The target is a 2'-5' RNA ligase family protein from Yeosuana aromativorans.

Target sequence: MNMSIIKTYNIRIVPTNSTYDDIFGFKKQFITKYGNHPLSNSNPHITLAQFDMDYQYHDKLINFFTQLAYNKTFNLSIEGFKVFPKLLFLDVPVTKEINLIHEQLKTIWVRDLHFKSSLLKISKTPHITISKTFDKATLEASFDFFSKMGYANTFEVNHLILTSREPSKTWDWEQKIILTS

Starting minibinder sequence: MDREERLERRLEEAMSSTDLSERERLREIHEVYREMGASDDQLDVIADVYDLSAEQVEILLEVARE

A model of the two together, with the target as the first chain:
């Protein structure tokens, strides 16, 4: 009997300690002021890509994705709070390095793993979600509050995180991919 | 004000409609977001709002190119 176990995988950037702590603080302030909303309790991160995959390819995936370690470390800027309908987030301008990683992920996905390109969800607009909210008044009030801070920062990306979960929605496995300094 | 209310209604109608195909639904969502000021290079952010699959994101990108 062939057992198919589909997991959701996400490859992401996690900000460094002080930047992480700043953003974690903003997310806690959001909860304190406005209550829990979708994604308000998520940990600070920038998604690069997400996909569903049969676990039978797990070891092959890791073998190819760890080749991303040959990328050099780089810096990212955080350029203030923005709103998109239903979403409050920190804007992270895309860089040549992120674009290169996106192309490497697409190449691995199609050429090395032989998967359909349409099944790889690339996150082309880098951002760090503070919270999703379907309450318009909350979105407007939170944006007004947070945008007045004028938050900007720069941090070094020195690793990537590949993580997975079962349909249970708990991210319970991760692999750190340490970049080349 | 009246424009924003109409746009929010269009989003709710697109999400709740049983008569739209998936492609028609994503086209309507794209059009509403564009009218709300979203640029086409921010379309993947819509995927976060509505938890779109990779295939749905591909459809969204296709309808945006029309």
């Amino acid at each position: 009997m062939n057992m198919s176990i589909i997991k959701t995988y996400n490859i992401r950037i996690v900000p460094t300690n002080s930047t992480y702590d700043d953003i974690f603080g903003f997310k806690k302030q959001f909860i304190t002021k406005y209550g829990n909303h979708p994604l308000s309790n998520s940990n600070p991160h920038i998604t690069l890509a997400q996909f569903d995959m049969d676990y039978q390819y797990h070891d092959k995936l890791i073998n190819f994705f760890t080749q991303l370690a040959y990328n050099k470390t780089f810096n990212l800027s955080i350029e203030g709070f923005k709103v998109f309908p239903k979403l409050l987030f920190l804007d992270v301008p895309v860089t040549k390095e992120i674009n290169l990683i996106h192309e490497q992920l697409k190449t691995i996905w199609v050429r090395d793993l032989h998967f359909k390109s349409s099944l790889l969800k690339i996150s082309k607009t880098p951002h760090i979600t503070i919270s999703k909210t379907f309450d318009k008044a909350t979105l407007e009030a939170s944006f007004d509050f947070f945008s007045k801070m004028g938050y900007a920062n720069t941090f070094e990306v020195n690793h990537l995180i590949l993580t997975s979960r079962e349909p249970s929605k708990t991210w319970d496995w991760e692999q750190k991919i340490i970049l080349t300094s | 004000m009246d424009r924003e209310e109409r746009l929010e209604r269009r989003l709710e109608e697109a999400m709740s409609s049983t008569d739209l195909s998936e492609r028609e639904r994503l086209r309507e969502i794209h059009e509403v977001y564009r009218e709300m000021g979203a640029s086409d290079d921010q379309l993947d952010v819509i995927a976060d709002v509505y938890d779109l699959s990779a295939e749905q994101v591909e459809i969204l990108l296709e309808v945006a190119r029309e």

Every structure and every effect on binding described here is a computer prediction, not a measurement.

What does E55->L do to the starting design? The binder's E55, in helix 4, rests against the target's L119 and forms a backbone-to-backbone hydrogen bond with its S118.

Prediction: Affinity is essentially unchanged, and the starting design remains the running best. The leucine only grazes S118, so the original contacts seem to contribute little.

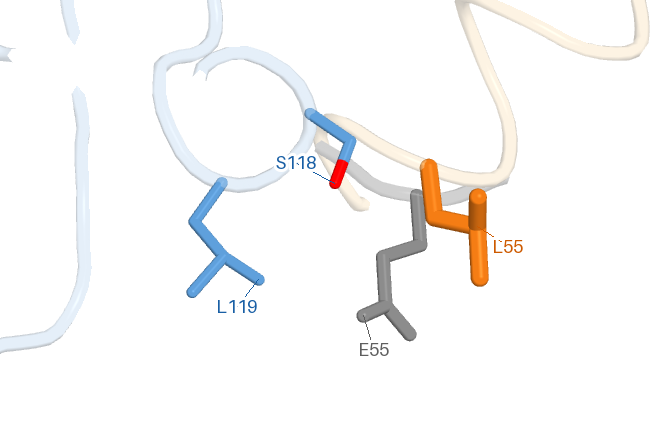
E55->L beside the target's S118 and L119, with the old side chain gray, the new one orange and target residues blue. The close-ups each come from a single predicted structure, whose polar contacts are dashed; only those that persist from model to model count as bonds in the text.

How does D44->T + D48->F fare? Both aspartates lie in binder helix 3. D44 lies against the target's S123, K124 and T125, hydrogen bonding to T125 and to the backbone of K124 and T125. D48 hydrogen bonds to the target's H127 and, through a backbone bond, to K132.

Prediction: The predicted effect is strongly negative, and no reliable binding arrangement emerges. Losing both carboxylates probably dismantles a polar network, though their shares cannot be separated.

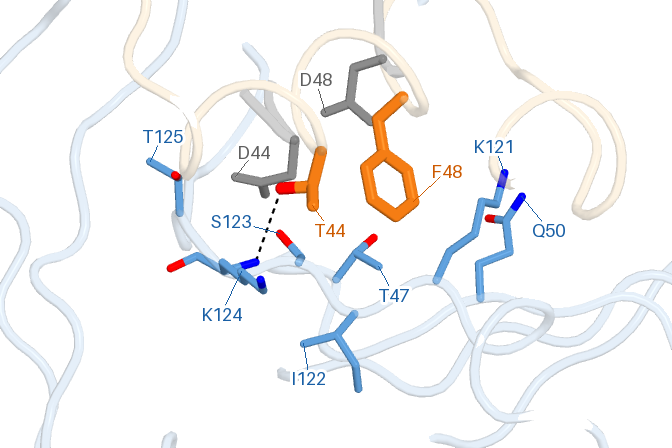
D44->T + D48->F, with target residues including K121 and S123 through T125.

What about V49->M + A54->D? The binder's V49, in helix 3, touches the target's K86 and L87 and has a backbone hydrogen bond with K132. A54, in helix 4, nestles against the target's L119, L120 and K121.

Prediction: Predicted affinity decreases sharply, leaving the binder's placement uncertain. Either the longer methionine or the charged aspartate could disturb a close fit.

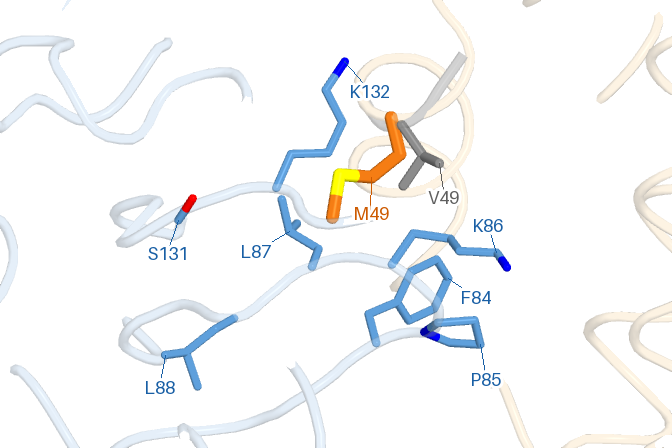
V49->M laid onto the earlier design's pose, near target residues including K86, L87 and K132.

What follows from D44->N + D51->L? The binder's D44 holds the target's K124–T125 backbone, while D51, in the loop after helix 3, forms a salt bridge with the target's K132.

Prediction: This pair is expected to reduce affinity greatly, and the complex cannot be modelled with confidence. Asparagine keeps aspartate's shape without its charge, and leucine cannot form a salt bridge. Either loss may matter.

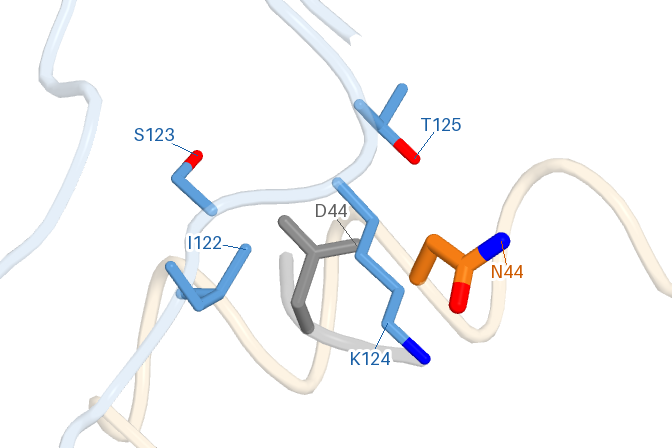
D44->N, shown with target residues I122 through T125.

Where does Q42->K + D44->Y lead? Q42, in the binder loop before helix 3, leans on the target's F84, and D44 supplies the hydrogen bonds around T125.

Prediction: Predicted affinity decreases, with no dependable pose. Tyrosine is a bulky substitute for a compact hydrogen bond acceptor, and the added lysine approaches a lysine-rich surface. Both are plausible causes.

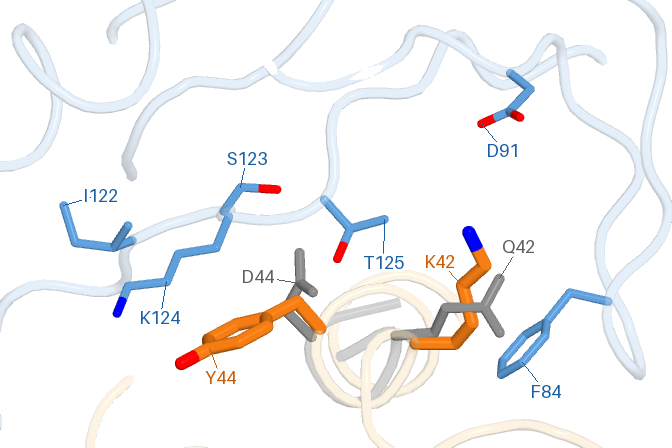
Q42->K + D44->Y, with target residues including F84, K124 and T125.

Take the same binder positions with Q42->P + D44->E. What happens to a design that has glutamine on the target's F84 and aspartate at its K124 and T125?

Prediction: The predicted effect is negative and large, and the docking is unreliable. Proline restricts the binder's backbone, while glutamate moves the carboxylate farther out. This candidate alone cannot tell those effects apart.

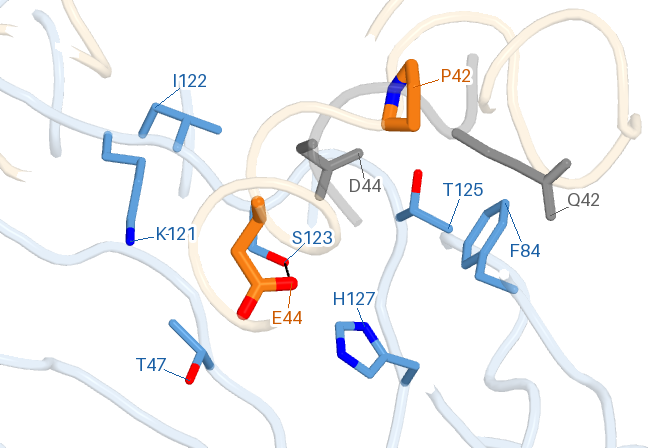
Q42->P + D44->E among target residues including F84, S123, T125 and H127.

What does V49->L do by itself? The binder's valine sits against the target's K86 and L87, next to the backbone bond with K132.

Prediction: Leucine is expected to reduce affinity, and the model finds no convincing placement. It is hydrophobic like valine but reaches farther, which suggests that room is limited. That would also fit the earlier methionine candidate.

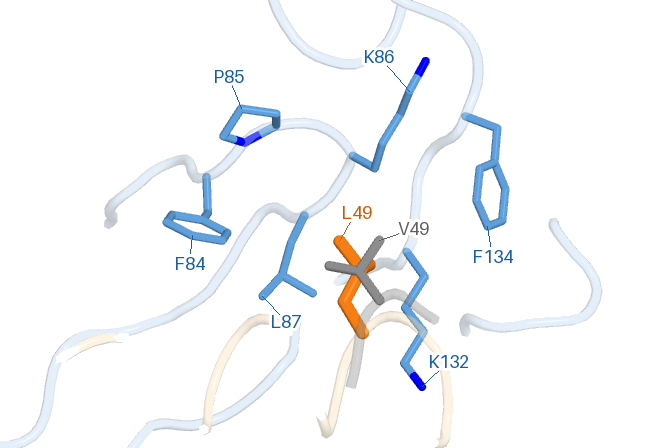
V49->L, surrounded by the target's F84 through L87, K132 and F134.

And A54->D alone? The binder's alanine presents just a methyl group to the target's L119, L120 and K121.

Prediction: The predicted effect is negative, with no trustworthy pose. A larger, charged group probably fits this snug spot poorly, despite the nearby lysine. The decline is milder than for V49->M + A54->D, so the methionine appears to have carried its own cost.

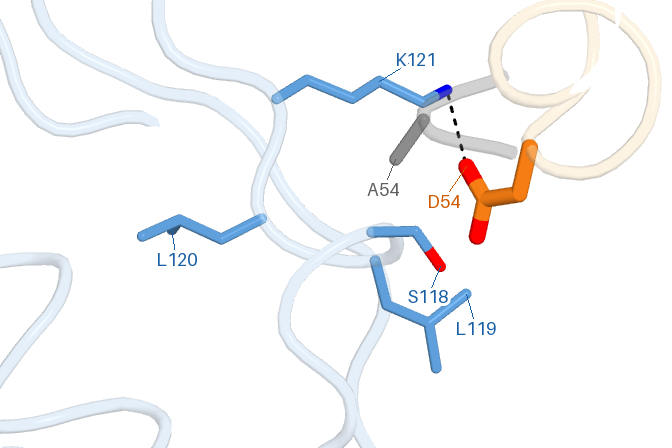
A54->D facing target residues S118 through K121.

What comes of D44->E alone? The binder's aspartate hydrogen bonds to the target's K124–T125 stretch, and glutamate offers the same charge on a chain one carbon longer.

Prediction: Predicted affinity decreases, and the bound arrangement becomes uncertain. Charge is apparently not enough, perhaps because bonding to a backbone requires an exact reach. Q42->P + D44->E fares worse still, suggesting that the proline adds a penalty.

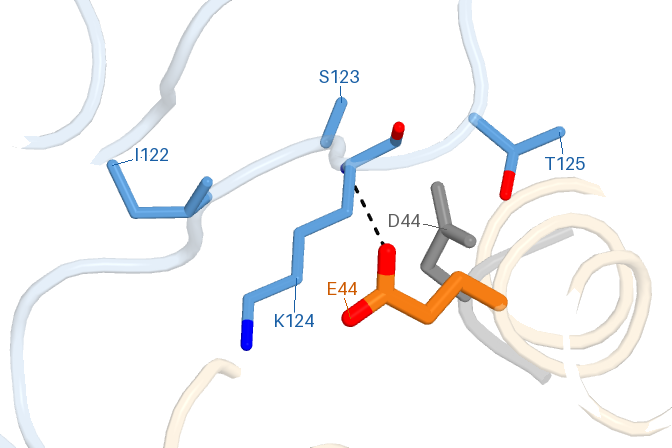
D44->E next to target residues I122 through T125.

How does the same substitution play out as D48->E? This binder aspartate hydrogen bonds to the target's H127 and has a backbone bond with K132.

Prediction: The predicted effect is about neutral, so the starting design stays the running best. E48 keeps both bonds, adds one to the target's T129, and touches its L39 and L87. Elsewhere, the binder's L11 meets the target's P85, but binder E4 loses its salt bridge with K136, D44 its packing on K124, and V45 its packing on T125. Gains and losses may simply cancel.

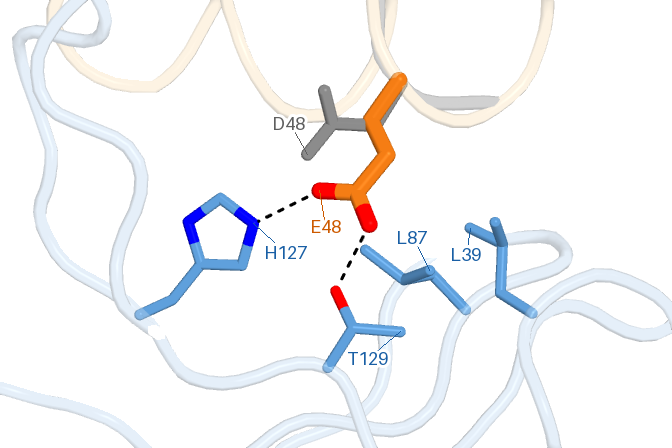
D48->E with the target's L39, L87, H127 and T129.

What should we expect from D44->S + A54->E? The binder's D44 bonds to the target around T125, and A54 lies against its L119 through K121.

Prediction: Predicted affinity decreases steeply, and no credible complex forms in the model. Serine may be too short and lacks the charge, while glutamate brings bulk and charge to the spot where aspartate fared poorly. Neither is isolated here.

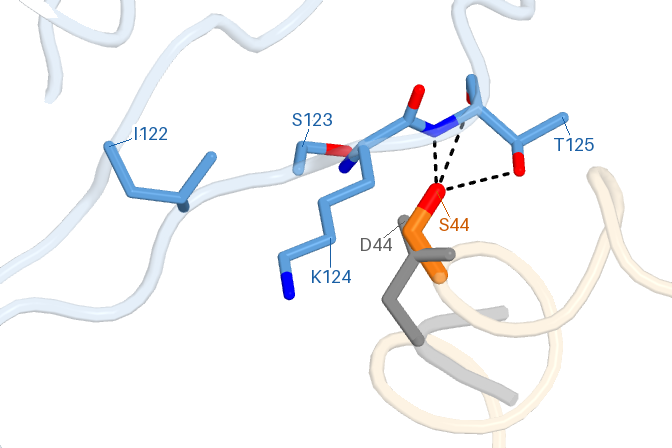
D44->S alongside target residues I122 through T125.

What is the effect of Q42->F + L52->Q? Both are binder loop positions: Q42 contacts the target's F84, and L52 has a backbone hydrogen bond with its K121.

Prediction: The pair is expected to reduce affinity substantially, with the pose left in doubt. The contacts do not explain this well, since phenylalanine could pack on F84 and glutamine could keep a backbone bond. A disturbed binder fold is one possibility.

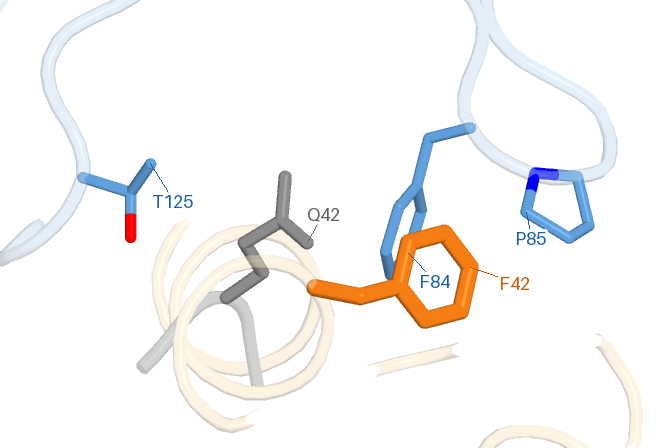
Q42->F laid onto the earlier design's pose, near the target's F84, P85 and T125.

What happens with D48->Y? In the running best, this binder position bonds with the target's H127 and K132.

Prediction: The predicted effect is severely negative, and the binder has no well-defined place on the target. With glutamate tolerated, and both aromatic candidates faring badly, the site seems to favor a carboxylate over a large ring.

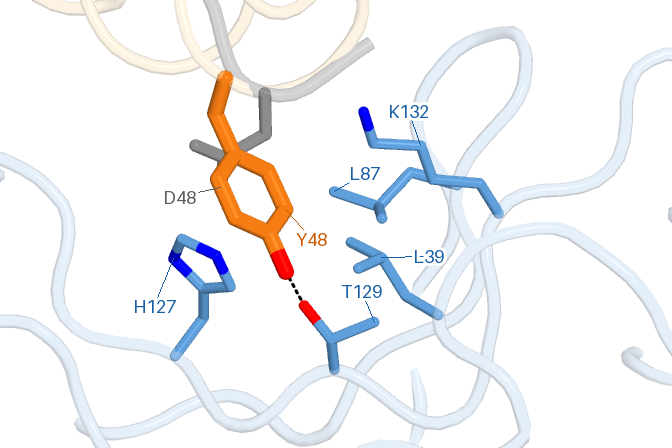
D48->Y amid the target's L39, L87, H127, T129 and K132.

How about V57->T + E58->F, in binder helix 4? V57 rests on the target's K121, while E58 scarcely reaches its S118.

Prediction: Predicted affinity increases greatly, and this candidate becomes the running best. T57 still contacts K121, and F58 now packs against S118. Farther away, the binder's D48 gains a salt bridge with K121, V49 reaches the target's F84, and Y50 meets its F134, although D44 loses touch with S123. The binder may be seating itself better overall, but neither substitution can take the credit alone.

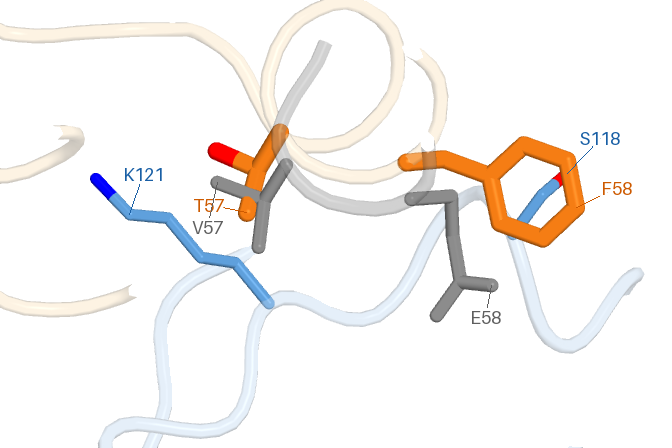
V57->T + E58->F with the target's S118 and K121.

With T57 and F58 carried forward, what does V45->M do? In the running best, this valine of binder helix 3 touches the target's F84 and T125.

Prediction: Methionine is expected to enhance affinity, and it joins the running best. M45 keeps those contacts and also reaches the target's F89 and H127. Its long, flexible, nonpolar side chain probably fills an aromatic-lined hollow that valine leaves partly empty.

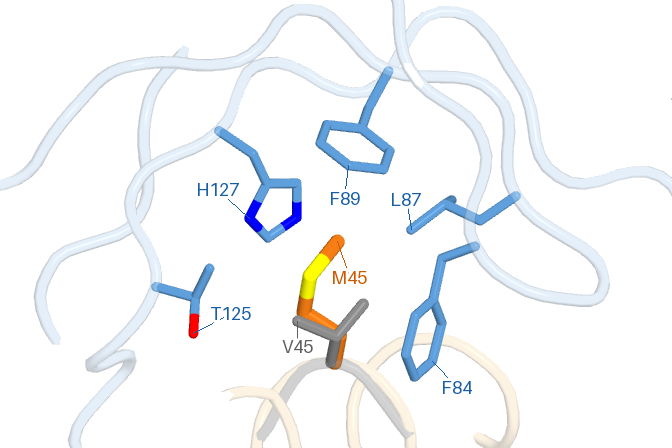
V45->M among the target's F84, L87, F89, T125 and H127.

What does A47->N + F58->L do to that design? The binder's A47, in helix 3, only brushes the target's K121, and F58 lies against its S118.

Prediction: Predicted affinity decreases markedly, and the running best is unchanged. N47 still makes little contact with K121, and L58 hardly reaches S118. The binder's D44 loses its packing on T125 and its bond to that residue's backbone, and D48 loses the K121 salt bridge. The ring at position 58 may help hold the interface in place, but the asparagine could equally be responsible.

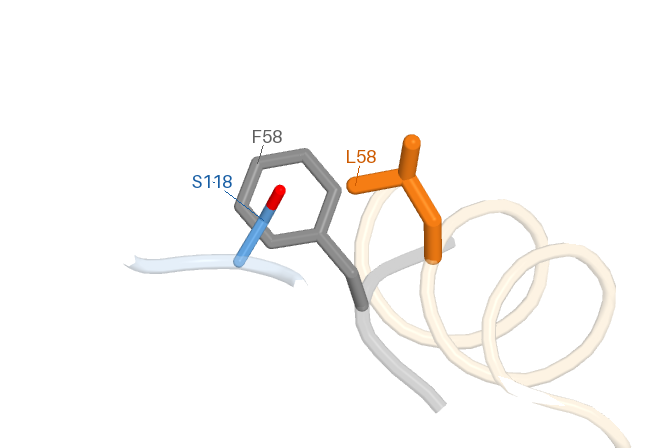
F58->L opposite the target's S118.

The best design overall carries V45->M + V57->T + E58->F. Its interface is modelled with confidence, and its predicted affinity is far above that of the starting design.

Final sequence: MDREERLERRLEEAMSSTDLSERERLREIHEVYREMGASDDQLDMIADVYDLSAEQTFILLEVARE

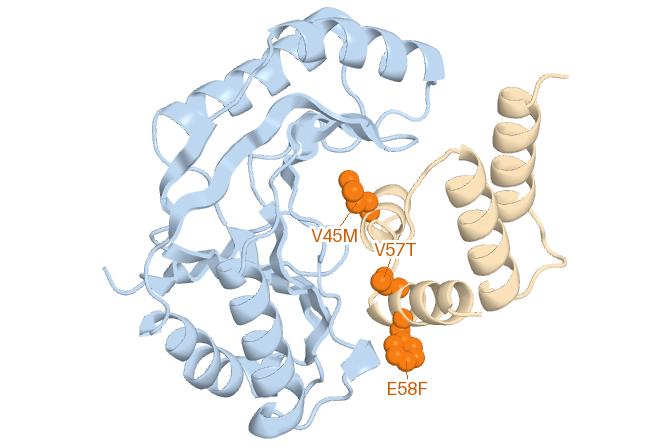
The whole final complex, with the target pale blue, the binder pale orange and the side chains that differ from the start as orange spheres.

So what does this target want from a binder? The predictions favor carboxylates along binder helix 3: aspartate at 44 for the target's K124–T125 backbone, and aspartate at 48 for its H127 and K121, with glutamate tolerated at 48 in the starting design. Nonpolar side chains are favored in particular sizes. Binder position 45 benefits from methionine reaching the target's F84 and F89, whereas 49 does best as valine, and 54 as alanine against the target's L119 through K121. In helix 4, T57 and F58 are favored as a pair, facing the target's K121 and S118.

Around this core, the binder's Y33, M36, A38, Q42 and I46 cover the target's F84–P85 patch, and Y50 meets its F134. Binder residues E4, E8 and D51 pair with the target's K136, K86 and K132, respectively. None of these binder positions is tested alone, so their individual worth is uncertain.

The predictions argue against replacing the binder's D44, even with glutamate, and against an aromatic ring at 48, a longer side chain at 49 or an acid at 54.